Mutating a minibinder against a CdiI immunity protein

The target is a CdiI immunity protein domain-containing protein from Gammaproteobacteria.

Target sequence: MKTEQICYLLSAYFHQDWSCEAPDPEGIMKLFAEKEQPETVMLLKKEFEEILNRGEELSEDFIYENDGYYCPSGVGLTVLQWFKKLHETL

Starting binder sequence: SSALVRRAMEAGVAELTREEQVEFILLIVEALYRNIRAGKPSEYALERRRERLAGKRAALRELIGDDVEDFDREFDRVARLIERKLRALQ

A model of the two together, with the target as the first chain:
Amino acid sequence: MKTEQICYLLSAYFHQDWSCEAPDPEGIMKLFAEKEQPETVMLLKKEFEEILNRGEELSEDFIYENDGYYCPSGVGLTVLQWFKKLHETL
Amino acid sequence: SSALVRRAMEAGVAELTREEQVEFILLIVEALYRNIRAGKPSEYALERRRERLAGKRAALRELIGDDVEDFDREFDRVARLIERKLRALQ
């Protein structure tokens, strides 16, 4: 299972200062889709499909270990539920 | 390091001691170096990364610049140690 583009999204877009760039994660995804190559967006879609199809629960440590600074439990979501919402924006 | 990040997110960076704030900034600097070396980021992501690194350097200078005889030399030394650490992990 490939997570290269998910990790890129977390580190480059959901970084420590992400809330200065958009008011919510949906805004971050819009920015990603606007600024990244179509191939990168396509690969991210595929990675989300694979990880969601596997359905294995992920700890929030997965986000932090990949330099992401978003806490899904703060809004009542699991990591996979949050990833599903991100995937839906693409 | 994950524990420090969680505490900063839950309590706010201002609630950290000065030493913890320095440690937190250095964790972000390490993450920024990790991101610069990862994959093939877009030109947008590379420029944002450079801007963020300059900002974290400036923040660190404000916290401890008066406590260090030659801040730029010491920061460059720490940056080289970070780069060696990251290279060894690859």

All structures and binding outcomes here are computed predictions, with no experiment behind them.

1. My guess from the prediction is that R34F greatly weakens binding. In the starting design, our first reference, Arg34 on binder helix 2 forms a salt bridge with target Asp67. Phenylalanine has no charge to offer that carboxylate, which may explain the loss, although the mutant cannot be placed reliably enough to inspect its contacts.

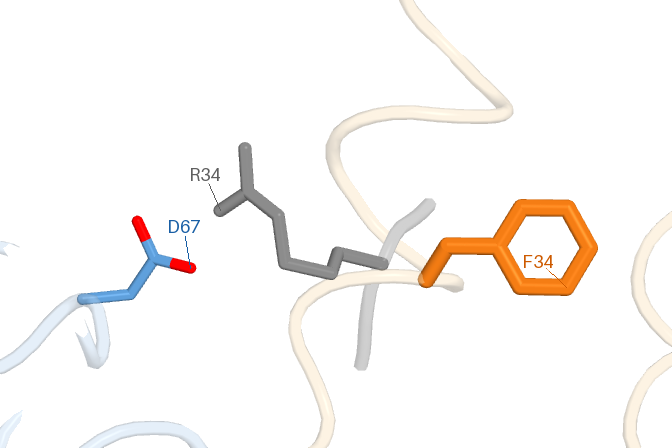
R34F beside target Asp67, with the old side chain gray, the new one orange and the target residue blue. Only one of the repeated predictions is pictured each time, with dashes for its possible hydrogen bonds; a bond that most other predictions lack is treated as absent in the text.

2. The A45T mutant is predicted to bind far less tightly than the reference. Ala45, on binder helix 3, rests against target Tyr8, and with threonine no trustworthy pose emerges. Threonine branches right beside the backbone, a shape that may suit neither the helix nor this close contact.

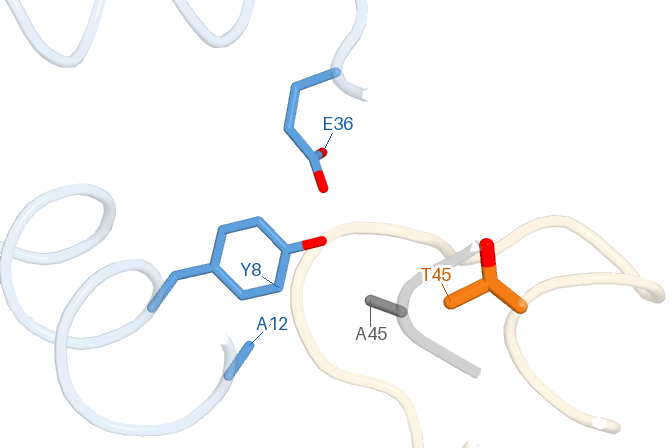
A45T laid onto the reference pose, with target Tyr8, Ala12 and Glu36.

3. R52D is strongly unfavorable for predicted binding. Arg52, on binder helix 3, lies against target His15 and pairs with target Asp17. Aspartate is shorter and reverses the charge, so it plausibly trades attraction for repulsion. The mutant's position on the target is uncertain.

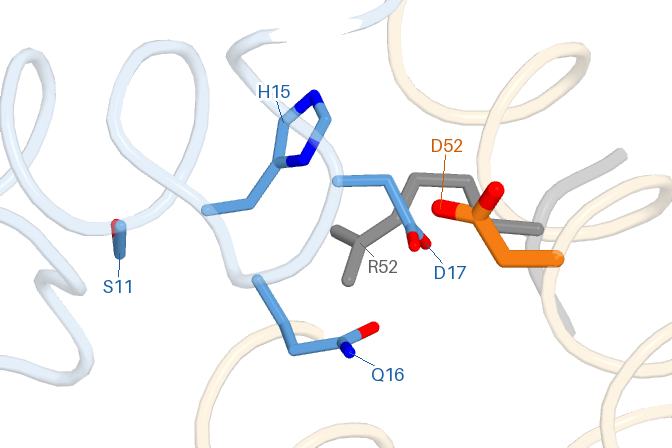
R52D laid onto the reference pose, with target Ser11, His15, Gln16 and Asp17.

4. A31E is expected to improve binding. Ala31, on binder helix 2, touches only target Asp67. Glutamate keeps that contact and also reaches target Tyr69, packing against it and forming a hydrogen bond. These gains seem to outweigh the cost of a negative charge near Asp67. This mutant becomes the reference.

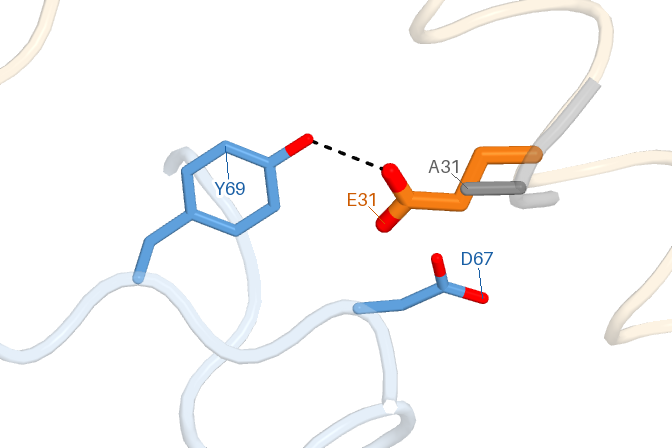
A31E with target Asp67 and Tyr69.

5. Flagging E31N: probably looser than the reference, by the prediction. Asparagine removes the like-charge pairing and hydrogen-bonds to target Asp67, but no longer reaches target Tyr69. Other binder contacts come and go, so the cause is uncertain, but glutamate's fit against Tyr69 may matter more than relieving the repulsion.

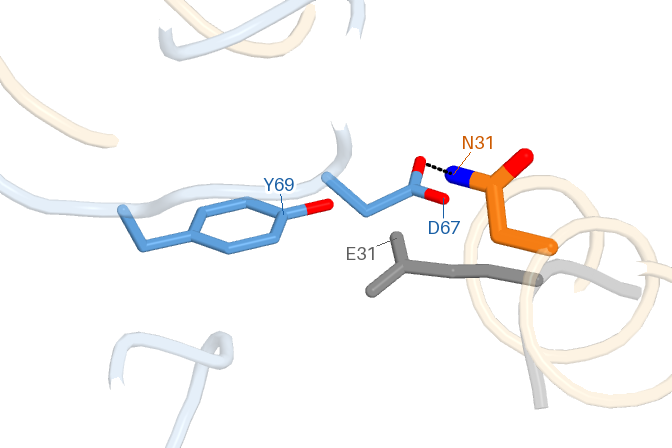
E31N with target Asp67 and Tyr69.

6. My reading of the prediction is that E31W weakens binding sharply. Tryptophan touches target Gln16, Asp67 and Tyr69 and hydrogen-bonds to the latter two, while binder Ile28 loses its contact with Tyr69. These contacts do not explain so large a drop; perhaps the bulky ring fits awkwardly.

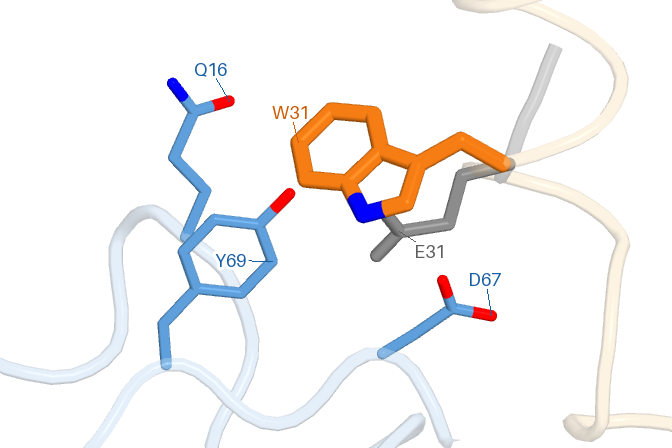
E31W with target Gln16, Asp67 and Tyr69.

7. The modelled complex with the Y44D mutant is much looser than the reference. Tyr44, on binder helix 3, nestles against target Tyr13, Leu31 and Lys35. A small, charged aspartate presumably cannot cover that surface as an aromatic ring does, and no dependable pose is found.

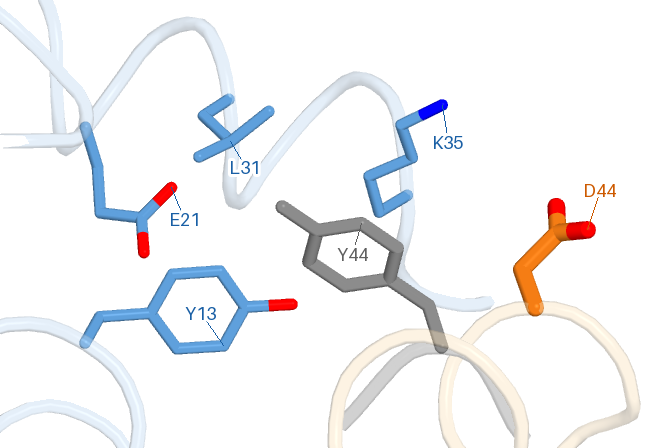
Y44D laid onto the reference pose, with target Tyr13, Glu21, Leu31 and Lys35.

8. A45L is predicted to be unfavorable for binding. Leucine keeps alanine's contact with target Tyr8 and adds target Ala12 and Tyr13. However, the neighboring binder loop lets go of Tyr8: Pro41 loses its packing and Ser42 its hydrogen bonds to that residue. Alanine may let this loop sit close, though size cannot be everything, since the smaller threonine fares worse than leucine.

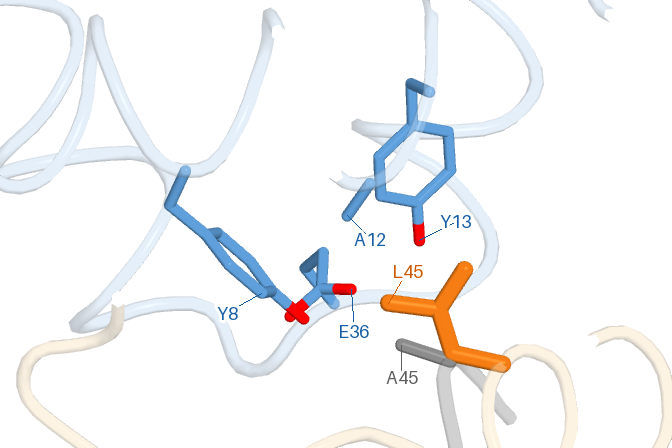
A45L with target Tyr8, Ala12, Tyr13 and Glu36.

9. R6I is expected to weaken binding substantially. In this reference, Arg6 on binder helix 1 only grazes target Asp61 and Tyr64. Isoleucine makes no consistent contact, and the pose shifts: binder Val5 and Met9 leave target Tyr69, and binder Phe24 leaves target Gln16. The damage probably comes from this wider rearrangement.

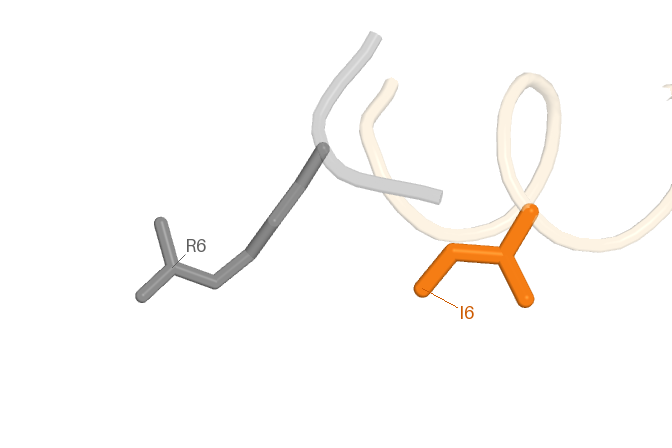
R6I, with the old binder laid onto the new pose and no target residue near enough to draw.

10. Flagging E31D: probably far looser than the reference in the modelled complex. Aspartate stays near the negative charge of target Asp67 and still hydrogen-bonds to target Tyr69, but stops packing against it. Being one methylene shorter, it seems to pay glutamate's electrostatic cost without achieving the same fit.

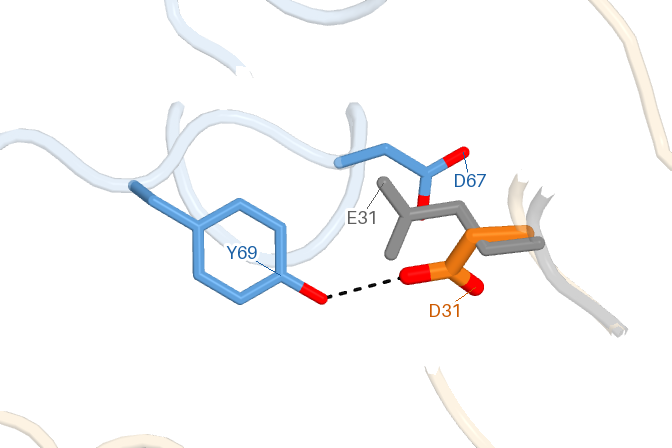
E31D with target Asp67 and Tyr69.

11. My guess from the computed result is that N35F leaves binding about unchanged. Asn35, on binder helix 2, only brushes target Ser11 and Asp67 here. Phenylalanine settles against target Tyr8, Ser11 and Ala12, and binder Arg49 gains a hydrogen bond to the Ser11 backbone, but binder Pro41 loses Tyr8. The changes may cancel, and the reference keeps asparagine.

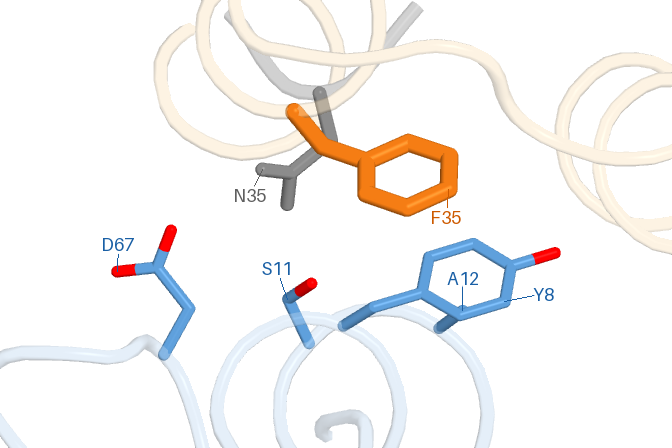
N35F with target Tyr8, Ser11, Ala12 and Asp67.

12. The F24Y mutant is predicted to bind more tightly than the reference. Either ring at this site on binder helix 2 lies against target Gln16, and the added hydroxyl shows no hydrogen bond to the target. The benefit may be indirect: binder Asn35 now packs against target Ser11 and hydrogen-bonds to target Asp67, while binder Arg49 meets target Ala12. F24Y joins A31E in the reference.

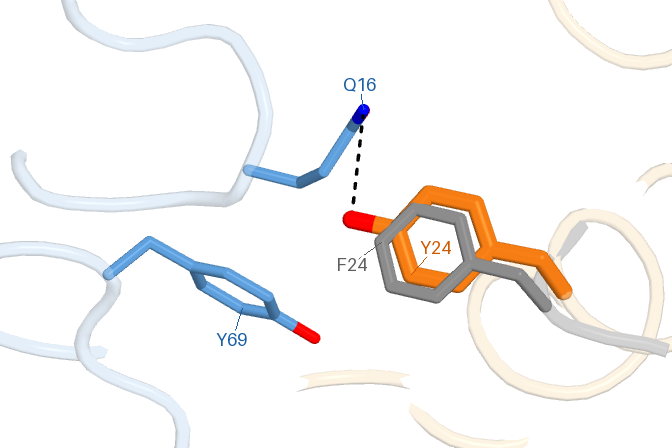
F24Y with target Gln16 and Tyr69.

13. R48K is roughly neutral for predicted binding. Arginine and lysine both form a salt bridge from binder helix 3 to target Glu21, suggesting that either positive group serves here. The reference retains Arg48.

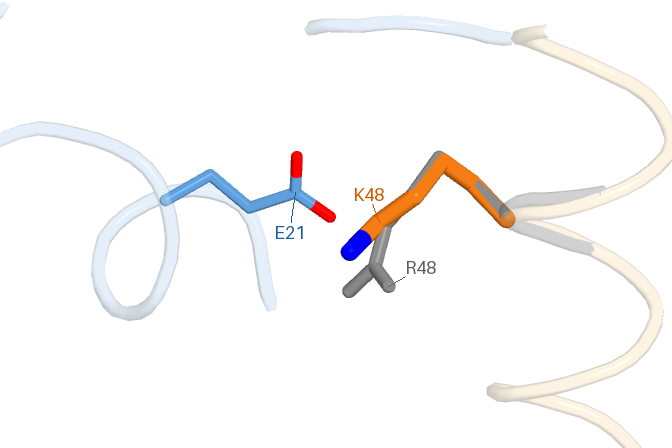
R48K with target Glu21.

14. R6H is expected to leave binding much as it is. In the current reference, binder Arg6 pairs with target Asp61 and leans on target Tyr64. Histidine keeps only the Tyr64 contact, so the salt bridge looks dispensable. Staying against Tyr64, which isoleucine fails to do, may matter more. Arg6 stays.

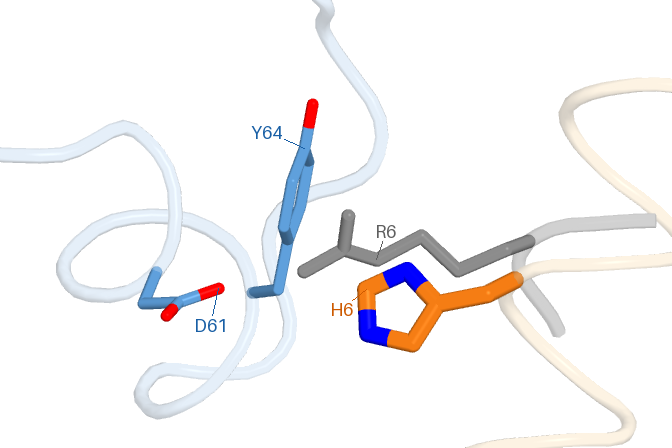
R6H with target Asp61 and Tyr64.

15. Flagging E31N, now alongside binder Tyr24: probably much looser than the reference, as computed. Asparagine again hydrogen-bonds to target Asp67 and gives up target Tyr69. New contacts from binder Met9 to target Tyr70 and from binder Tyr24 to target Tyr69 apparently do not compensate.

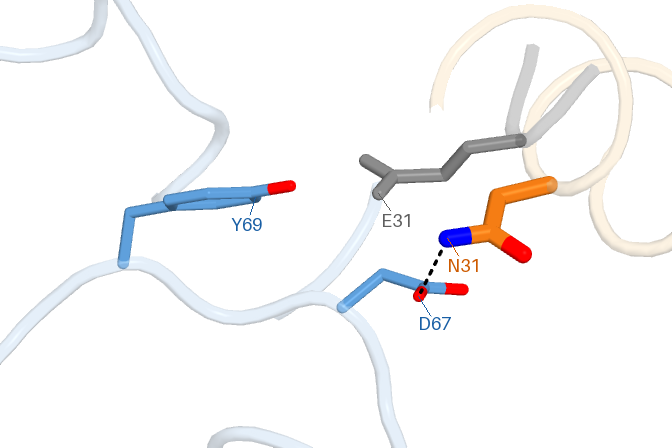
E31N with target Asp67 and Tyr69.

16. My reading is that E31D, on this same reference, greatly weakens predicted binding. Aspartate remains near target Asp67 and this time loses both the packing and the hydrogen bond with target Tyr69. Although binder Met9 gains target Tyr70, the shorter acid again appears to lack the necessary reach.

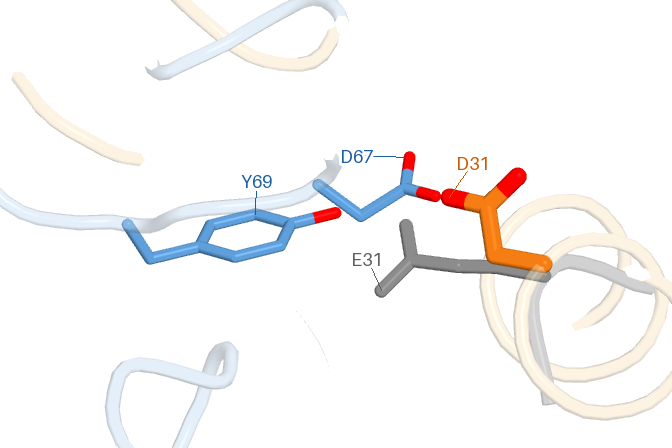
E31D with target Asp67 and Tyr69.

17. The modelled complex with the I28A mutant is tighter than the reference. Ile28, on binder helix 2, contacts target Gln16 and Tyr69, whereas alanine merely skims Gln16. Yet binder Met9 gains target Tyr70 and Cys71, and the backbone of binder Tyr24 hydrogen-bonds to Gln16. Removing bulk may let the surrounding surfaces settle together. I28A is carried into the reference.

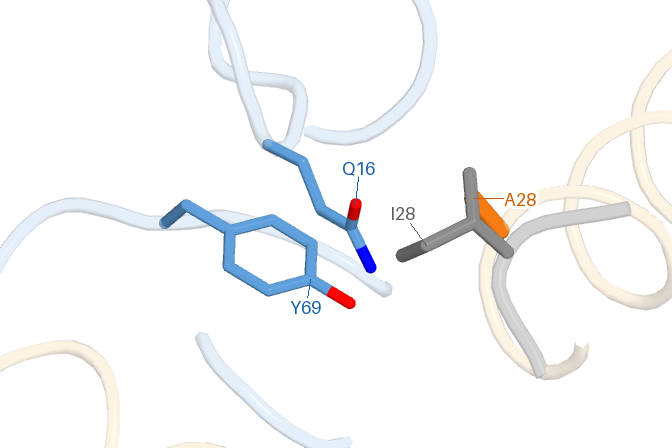
I28A with target Gln16 and Tyr69.

18. K56Q is computed to be unfavorable for binding. Lys56, on binder helix 3, hydrogen-bonds to target Gln16 and forms a salt bridge with target Asp17. Glutamine hardly reaches either, which suggests that lysine's charge and length are useful here. The reference keeps lysine.

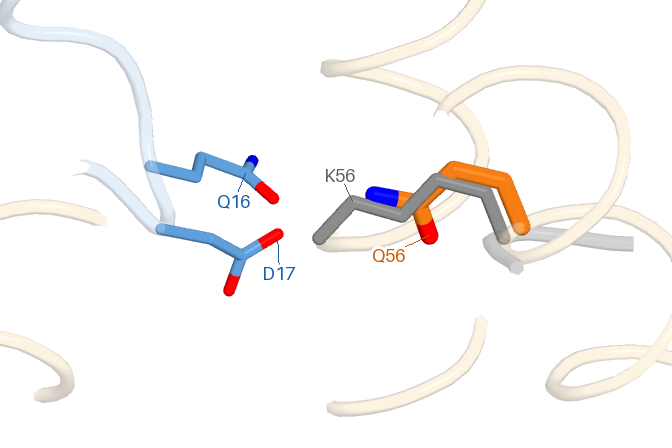
K56Q with target Gln16 and Asp17.

The best design overall carries F24Y, I28A and A31E. It is predicted to bind far better than the starting design, and its interface is modelled with confidence.

Final binder sequence: SSALVRRAMEAGVAELTREEQVEYILLAVEELYRNIRAGKPSEYALERRRERLAGKRAALRELIGDDVEDFDREFDRVARLIERKLRALQ

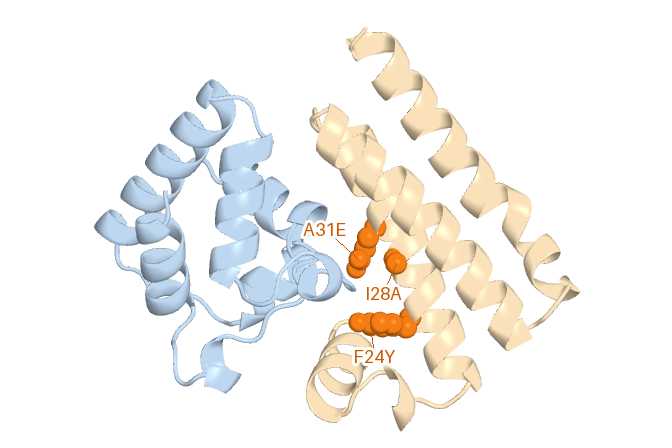
The final complex, with the target pale blue, the binder pale orange and the side chains changed by F24Y, I28A and A31E as orange spheres.

The predictions favor a binder that meets this target's acidic residues with positive side chains: Arg34 at target Asp67, Lys56 at target Asp17, and arginine or lysine at position 48 for target Glu21. Binder Arg52 is also worth keeping, though in the final model its partner is target His15.

They also favor a close fit around the target's tyrosines. Glutamate does best among the residues tried at binder position 31, packing against and hydrogen-bonding to target Tyr69. Nearby, the binder benefits from tyrosine at 24 and a small alanine at 28, while its Val5 and Met9 supply nonpolar contacts. Arginine or histidine at binder position 6 suits target Tyr64. Binder Tyr44 covers target Tyr13, Leu31 and Lys35, and binder Ala45 sits on target Tyr8 alongside the Pro41 and Ser42 loop.

On the binder, the predictions argue against removing the positive charge at 34, 52 or 56, against aspartate at 44 or isoleucine at 6, against enlarging Ala45, and against shorter or much bulkier replacements for Glu31. Extra contacts at a mutated site do not ensure better predicted binding, so check what the rest of the interface gains or loses.